Engineer: The target is sarcosine oxidase subunit gamma from Sphingomonadaceae.

Target sequence: MADTWQAAAATVAVRECAPGPIATLRLRRPSADDLARIAALIGTALPTVPNRIADGAVRVVWIGPDEWLIIGDTAPNATIEAAATDAAAALCVSVGDGRCIFEATGPDAAELLAKATSIDLHPAVFTEAMSAMTLFAQVNAIVDRPPGLDGFRLIFDVSVRDYLCRWFGDAVVEFG

Starting minibinder: SGEVRRQVEEVFQQIKDLAAKLGSEVARQLADIAEAVIEKNPGDPEKALELVRAILAVLKRQQ

The two are predicted to dock like this:
């Protein structure tokens, strides 16, 4: 049995979360029909405005022009690819096993994260409908605010997990 | 063709009304996609109807 990692202080906690199903979806200059068909199939819109998230049957995170993360259980990858026209050259790849996820919660969560990233995470600026792709503690992260979480989620490549566990473990100490 | 085109118009109006109520960028994007689907398929109102119904279903999940 694998135990998940965590660290806590008086005003902030960080814990590792199981990634669950995650896929990347890439299209080539999709038409409105392509976007509609895939959105219908996965039950959630594909946001085309940078750094925006759509929530529906799954959570869809914009990660680049015509490129998204699909977080949650949905149609098989090949079925998603087939919903688009051949011209869209859809590619949907499962990537969950290659990611590690941390949640930072509590009243000082934004201040904890500010130690390692220059993006403004204040809730008035960084809403639940937004994501950020940023360097965090010298490594690439996707950051969002899942609904119902008093804090932030950070998604990293699994190769940096042990490094981040040490970084977070050291960083929370000053918060009590 | 007339009945299907009428249904397309009714669904599109529902999409516009719901997107205005929700007010989010994603909701506005879905209404724009619905309009583009209708404009792209003038000779295929059954395809347009299928797609705008699908868009409306997605939009309702945004509530």
């Amino acid at each position: 049995m694998a135990d998940t990692w965590q660290a806590a202080a008086a005003t902030v906690a960080v814990r590792e979360c199981a990634p669950g199903p995650i896929a990347t979806l890439r299209l080539r200059r999709p038409s409105a029909d392509d976007l509609a068909r895939i959105a219908a199939l996965i039950g959630t819109a594909l946001p085309t405005v940078p750094n925006r998230i759509a929530d529906g049957a799954v959570r869809v995170v914009w990660i680049g022009p015509d490129e998204w993360l699909i977080i949650g259980d949905t149609a098989p990858n090949a079925t998603i690819e087939a919903a688009a026209t051949d011209a869209a050259a859809a590619l949907c790849v499962s990537v969950g096993d290659g990611r590690c996820i941390f949640e930072a919660t509590g009243p000082d969560a934004a201040e904890l994260l500010a130690k390692a990233t220059s993006i403004d995470l204040h809730p008035a600026v960084f809403t639940e409908a937004m994501s950020a792709m940023t360097l965090f503690a010298q490594v690439n992260a996707i950051v969002d605010r899942p609904p119902g979480l008093d804090g932030f989620r950070l998604i990293f490549d699994v190769s940096v997990r042990d490094y981040l566990c040490r970084w977070f473990g050291d960083a929370v100490v000053e918060f009590g | 063709s007339g009945e299907v085109r009428r249904q397309v118009e009714e669904v599109f109006q529902q999409i516009k009304d719901l997107a205005a109520k929700l007010g989010s960028e994603v909701a506005r994007q879905l209404a724009d996609i619905a309009e583009a689907v209708i404009e792209k398929n003038p000779g295929d109102p059954e395809k347009a109807l299928e797609l705008v119904r699908a868009i409306l279903a997605v939009l309702k999940r945004q509530q």

Analyst: Every structure and binding outcome here is predicted rather than measured.

Engineer: The first step is Q62I, in the binder's third helix. What happens?

Analyst: Q62 hydrogen-bonds to the backbone of target D55. With isoleucine, predicted affinity falls sharply, and the binder has no reliable placement. An isoleucine side chain cannot form that bond, which may be the reason.

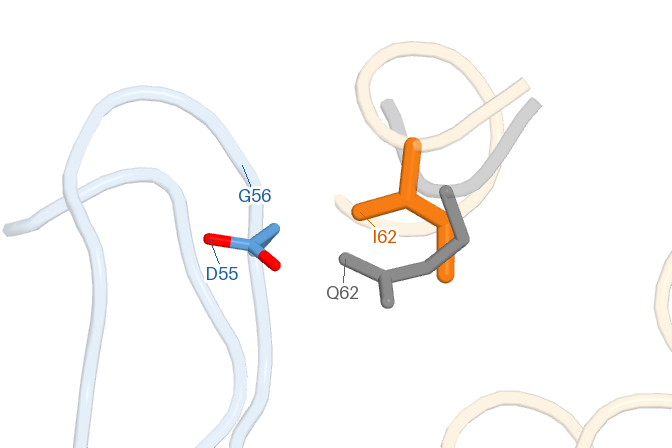
Q62I near target D55 and G56, with the old side chain gray, the new one orange and target residues blue. These views use one predicted model apiece and draw its polar contacts as dashes; the text goes by what most predictions agree on, which may be fewer bonds.

Engineer: What about E25W with L30A, both in helix 2?

Analyst: E25 forms a salt bridge with target R52, and L30 rests against target A45. The pair ranks far worse, leaving no trustworthy pose. Losing either the charge pairing or the leucine's nonpolar contact could be responsible.

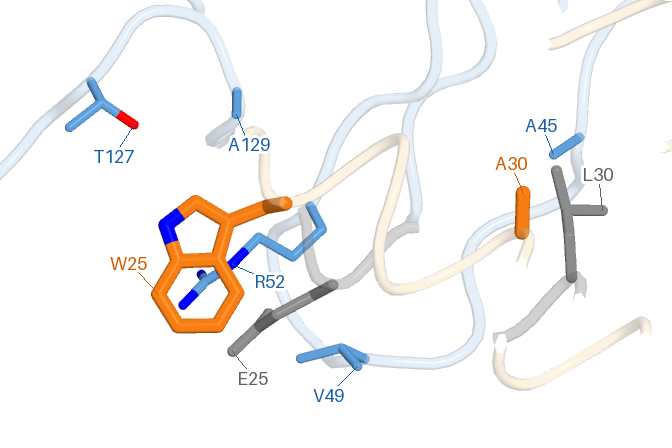
E25W and L30A with target A45, R52 and A129.

Engineer: And K47H together with A54W in the binder's helix 3?

Analyst: K47 pairs with the charge of target D33, though it also sits near the positive target R37. Binder A54 only grazes target A40. Predicted binding is much weaker, and the docking becomes uncertain. Mostly neutral histidine probably gives up the salt bridge, while tryptophan may crowd the target helix.

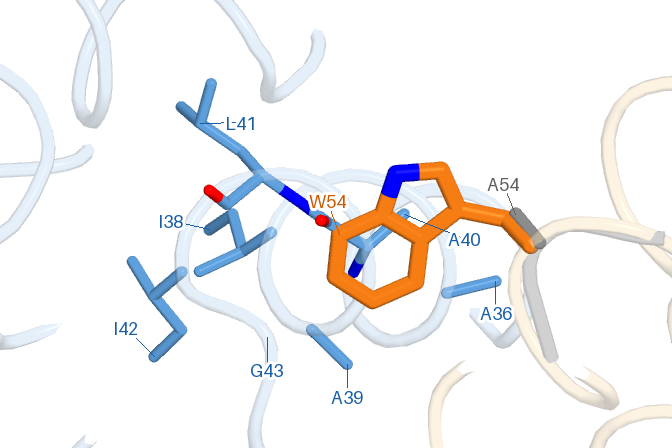
A54W overlaid on the earlier pose, beside target A36, A39 and A40.

Engineer: How does L51I fare?

Analyst: L51, in helix 3, lies against target D33 and R37. This swap ranks worse. The binder adopts a different pose, with I51 against target T79 and A82. Isoleucine branches closer to the backbone, so it may fit the original site less well despite being similarly nonpolar.

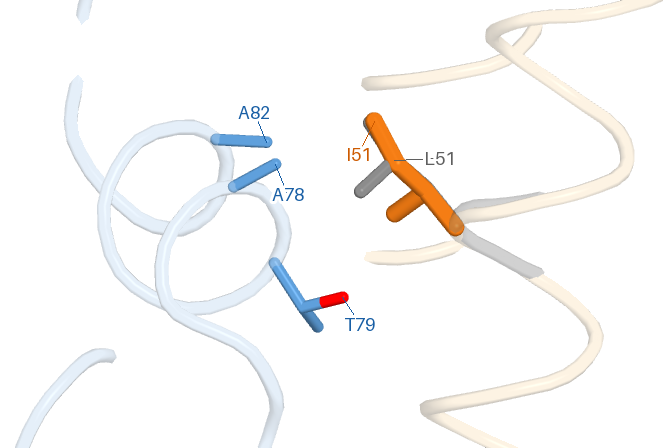
L51I near target A78, T79 and A82, with the old binder overlaid on the new pose.

Engineer: Next comes E25M with E50Y.

Analyst: E25 has its salt bridge to target R52, while E50, in helix 3, just brushes target R37. Predicted binding is greatly reduced, and no dependable complex emerges. Both swaps remove a negative charge near a target arginine, a plausible cost that can't be assigned to either alone.

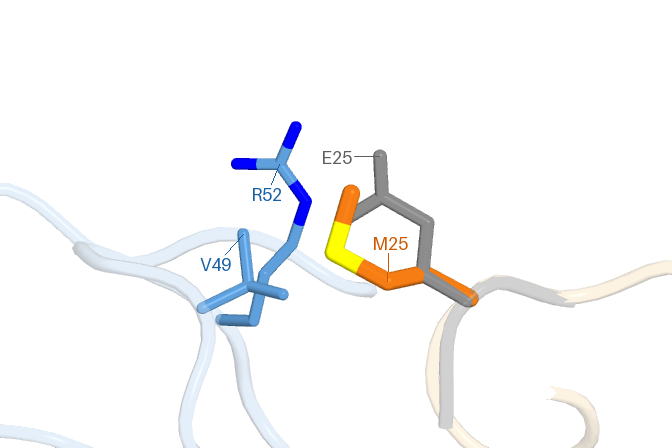
E25M overlaid on the earlier pose, near target V49 and R52.

Engineer: What do Q29H and V37N do in helix 2?

Analyst: Q29 touches target P47 and T48, hydrogen-bonding to the T48 side chain and the backbone of target L46 and T48. V37 sits against target A32. The variant ranks far worse, with its position unresolved. Histidine may not reproduce glutamine's bonds, and asparagine puts a polar group at a nonpolar contact.

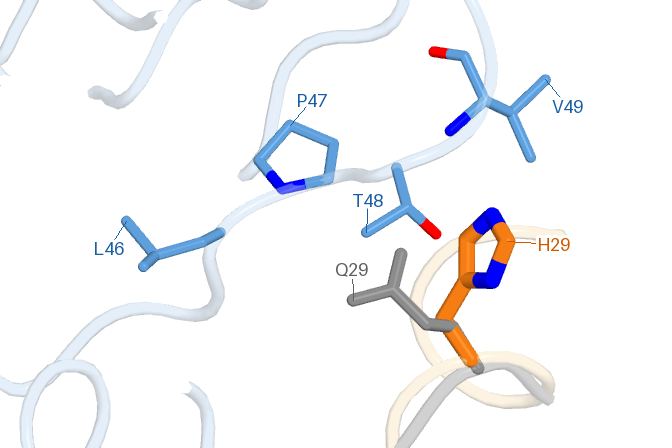
Q29H overlaid on the earlier pose, beside target L46, P47 and T48.

Engineer: What if the swap is Q62K?

Analyst: That again replaces the glutamine bonded to target D55's backbone. Predicted affinity drops steeply, and no convincing pose is found. Since isoleucine and lysine both do poorly, the reach and bonding of the neutral amide may matter here.

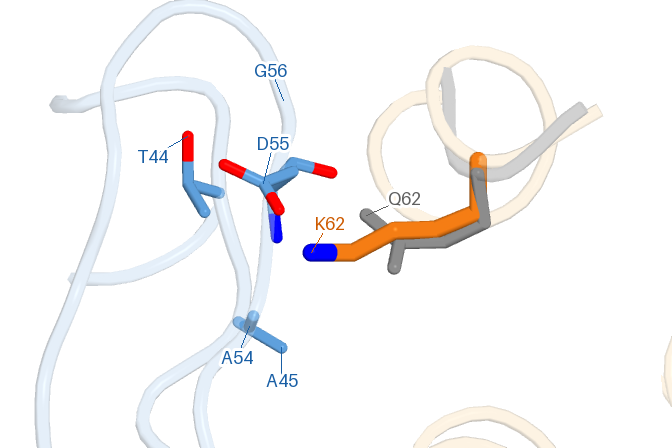
Q62K overlaid on the earlier pose, near target T44, D55 and G56.

Engineer: And N41K, in the loop between the binder's second and third helices?

Analyst: N41 hydrogen-bonds to target D33. With lysine, the design ranks far worse. It docks differently, and K41 finds no lasting partner. Lysine could in principle pair with aspartate, but this spot seems to suit the shorter asparagine.

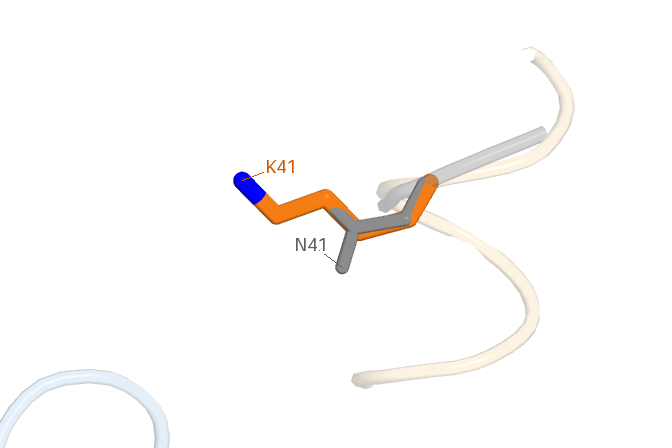
N41K with the old binder overlaid on the new pose and no target residue close enough to draw.

Engineer: How about V37S by itself?

Analyst: V37 makes the nonpolar contact with target A32. Predicted binding is much weaker, and the binder can't be placed with confidence. Serine is smaller and polar, so it probably covers the alanine poorly. The earlier pair containing V37N fits that reading.

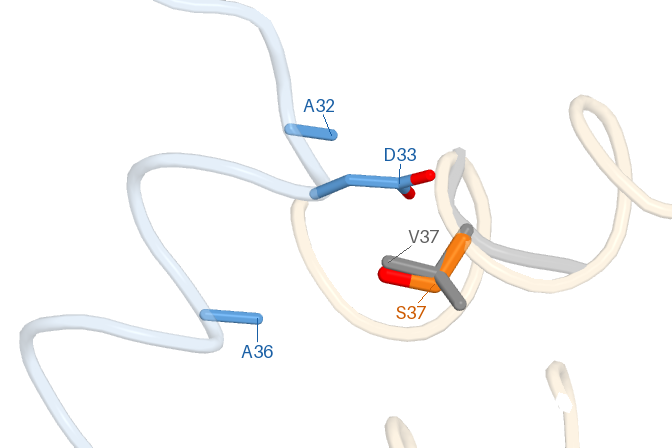
V37S overlaid on the earlier pose, beside target A32, D33 and A36.

Engineer: What does R61I give?

Analyst: R61, near the end of helix 3, leans on target G43. The swap brings a large fall in predicted affinity. I61 makes no consistent contact, and binder V58 loses touch with target A45. This edge position may prefer a flexible, charged side chain.

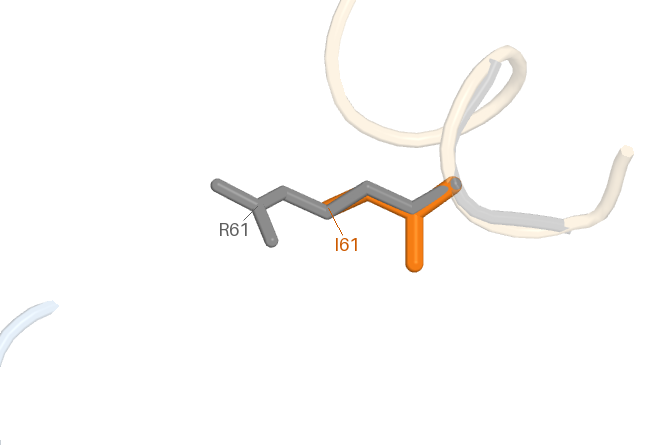
R61I with the old binder overlaid on the new pose and no target residue within drawing range.

Engineer: And K40Q, at the end of helix 2?

Analyst: K40 hydrogen-bonds to target S31 and lies against target D33, forming a salt bridge. Predicted binding is improved, so this variant replaces the starting sequence as the working design. Q40 bonds to the backbone of target A32, and binder I33 and L51 both gain contact with target A36. Binder Q29 gives up its packing and side-chain bond with target T48, plus its bond to target L46's backbone. Glutamine may let the helices settle together in a way that outweighs those losses and the missing salt bridge.

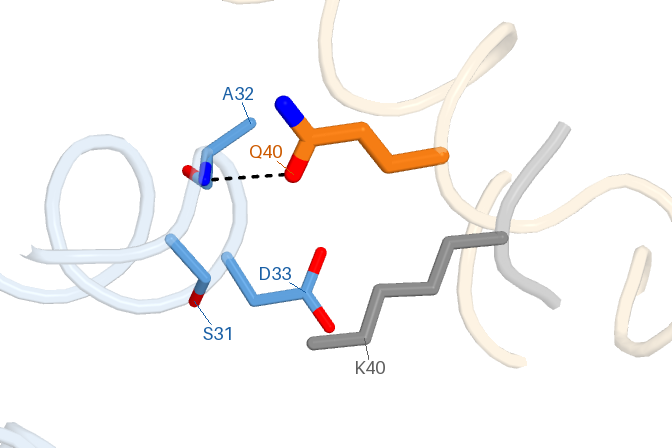
K40Q with target S31, A32 and D33.

Engineer: With Q40 carried forward, what about E25T plus Q29R?

Analyst: E25 now rests against target R52 and A129. Q29 touches target P47 and bonds to the backbone of target I53. The pair ranks far below the working design and yields no reliable pose. Arginine may be repelled by target R52, or threonine may be too short to keep glutamate's contacts.

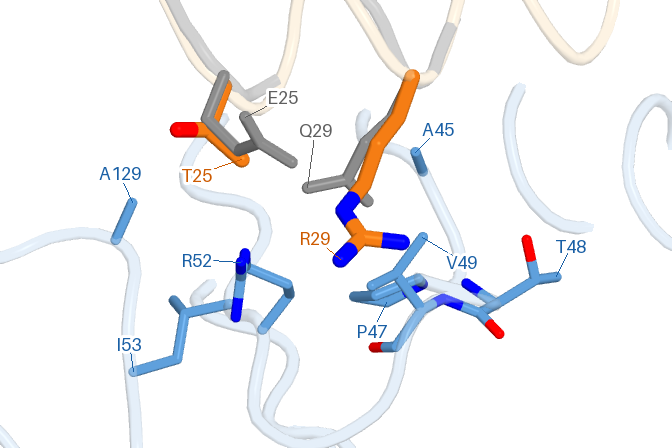
E25T and Q29R overlaid on the earlier pose, near target P47, R52, I53 and A129.

Engineer: Then E25D with K47I?

Analyst: E25 contacts target R52 and A129, and K47 lies against target D33 in a salt bridge. Predicted binding is far weaker, with no clear docking arrangement. Isoleucine cannot keep that bridge, and aspartate retains the charge with less reach. Either could account for the loss.

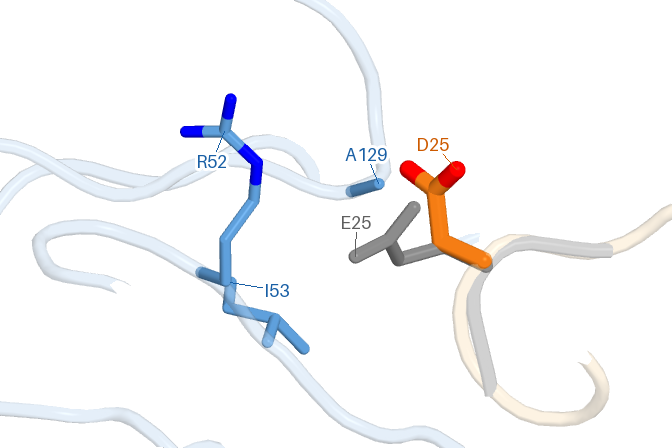
E25D overlaid on the earlier pose, beside target R52, I53 and A129.

Engineer: What happens with Q29K alone?

Analyst: Q29 has its contact with target P47 and its bond to target I53's backbone. Predicted affinity falls a long way, and the pose is uncertain. Glutamine can both donate and accept hydrogen bonds, whereas lysine only donates and brings positive charge near target R52. That suggests a preference for the amide, consistent with the histidine and arginine variants.

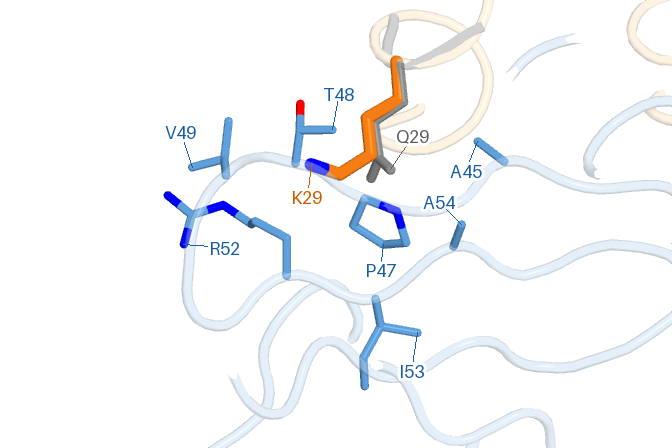
Q29K overlaid on the earlier pose, near target P47, R52 and I53.

Engineer: And L30H?

Analyst: L30 covers target A45. Histidine ranks much worse, without a credible placement. Its polar ring is probably a poor substitute for leucine against a methyl group. Together with the pair containing L30A, this hints that the position needs nonpolar bulk.

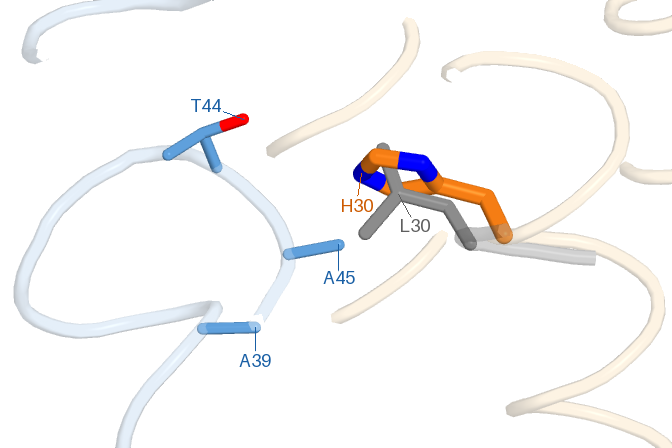
L30H overlaid on the earlier pose, beside target A39, T44 and A45.

Engineer: Where does R61W land?

Analyst: In the working design, R61 only skims target A40 and G43. Predicted binding is sharply reduced. W61 lies against target G56 and A57, and binder Q29 regains its links to target L46 and T48, while binder L51 loses target A36. These contacts don't readily explain so large a drop, though removing the charge may matter, as with R61I.

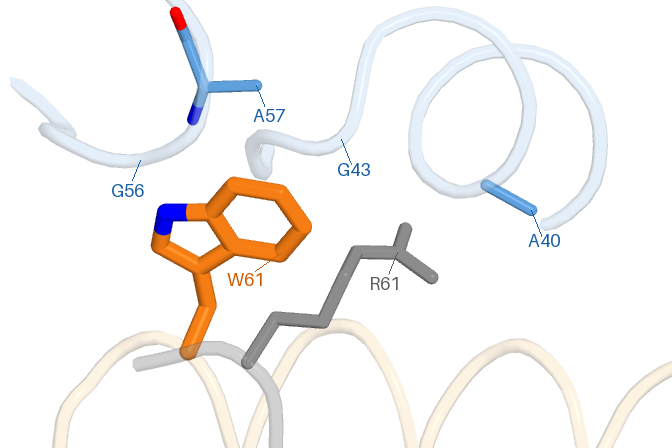
R61W with target A40, G43, G56 and A57.

Engineer: What about E25R?

Analyst: E25 sits against target R52 and A129. Reversing its charge makes predicted binding much weaker. R25 ends up near the positive target R52, the pose shifts, and binder I33 and L51 both lose target A36. Repulsion is the likely cause, with effects that spread along the interface.

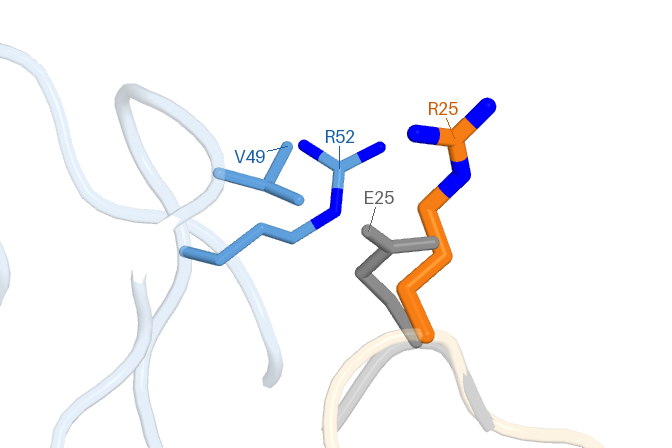
E25R near target V49 and R52, with the old binder overlaid on the new pose.

Engineer: How do V26N and R61K fare together?

Analyst: V26, in helix 2, touches target A54, and R61 has its glancing contact with target A40 and G43. Predicted affinity rises, and both swaps enter the working design. N26 nestles against target T44, A54 and D55 and hydrogen-bonds to the backbone of target A45. K61 has no persistent partner, and binder L51 loses target A36. The new backbone bond is a plausible source of the gain, with lysine preserving the charge at 61, but no step separates the two swaps.

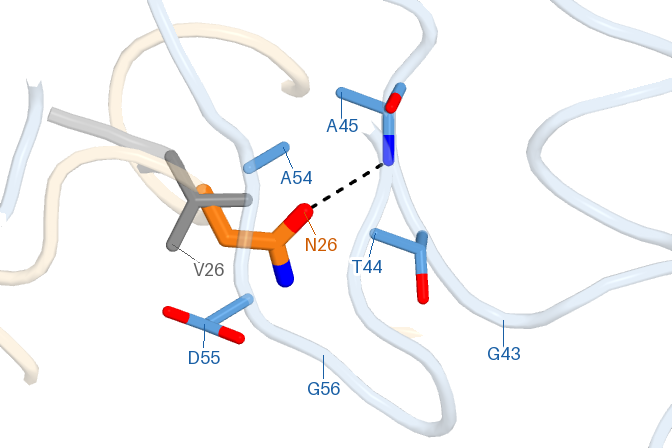
V26N among target T44, A45, A54 and D55.

Engineer: From there, what about E25P with V58Y?

Analyst: E25 now touches target A129, and V58, in helix 3, meets target A40 and G43. This pair ranks far worse, and no pose can be trusted. Proline may disturb the start of helix 2, or tyrosine may be too large for the space valine occupies.

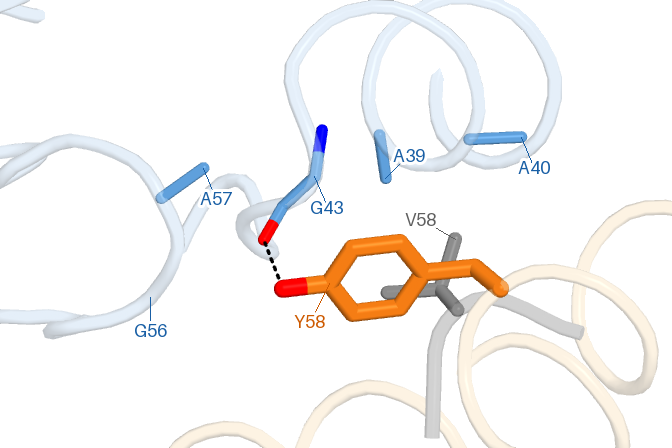
V58Y with target A39, A40, G43, G56 and A57.

Engineer: Which design is best overall?

Analyst: The one carrying V26N, K40Q and R61K. It ranks far better than the start, and its interface is predicted with confidence.

Final sequence: SGEVRRQVEEVFQQIKDLAAKLGSENARQLADIAEAVIEQNPGDPEKALELVRAILAVLKKQQ

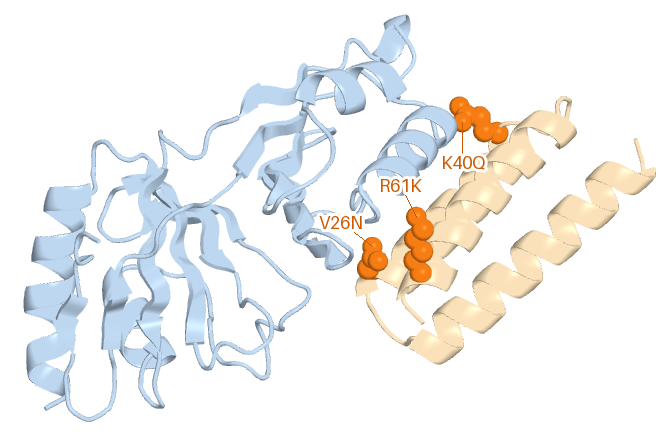
The final complex, with the target pale blue, the binder pale orange and the side chains changed by V26N, K40Q and R61K as orange spheres.

Engineer: So what does this target want from a binder?

Analyst: The predictions favor neutral amides that reach the target's backbone: binder N26 to target A45, Q29 to target I53, Q40 to target A32 and Q62 to target G43. Among the retained swaps, only K40Q shows its benefit in isolation.

They also favor aliphatic side chains over the target's alanine-rich surface. Binder L30 covers target A45, I33 meets target L35 and A36, V37 covers target A32, and V58 meets target A40 and G43. Binder L51 lies along target D33 and R37, where leucine is preferred to isoleucine.

Around that patch, the favored design complements the target's charges. Binder K47 forms a salt bridge and N41 a hydrogen bond with target D33, while binder E50 pairs with target R37. It also keeps glutamate at 25 and a flexible positive residue at 61, even though the latter has no stable contact.

The predictions argue against positive charge at binder 25 or 29, near target R52, and against polar replacements at 30 or 37. They also disfavor lysine at 41 or 62, and bulky nonpolar side chains at 61 or 62.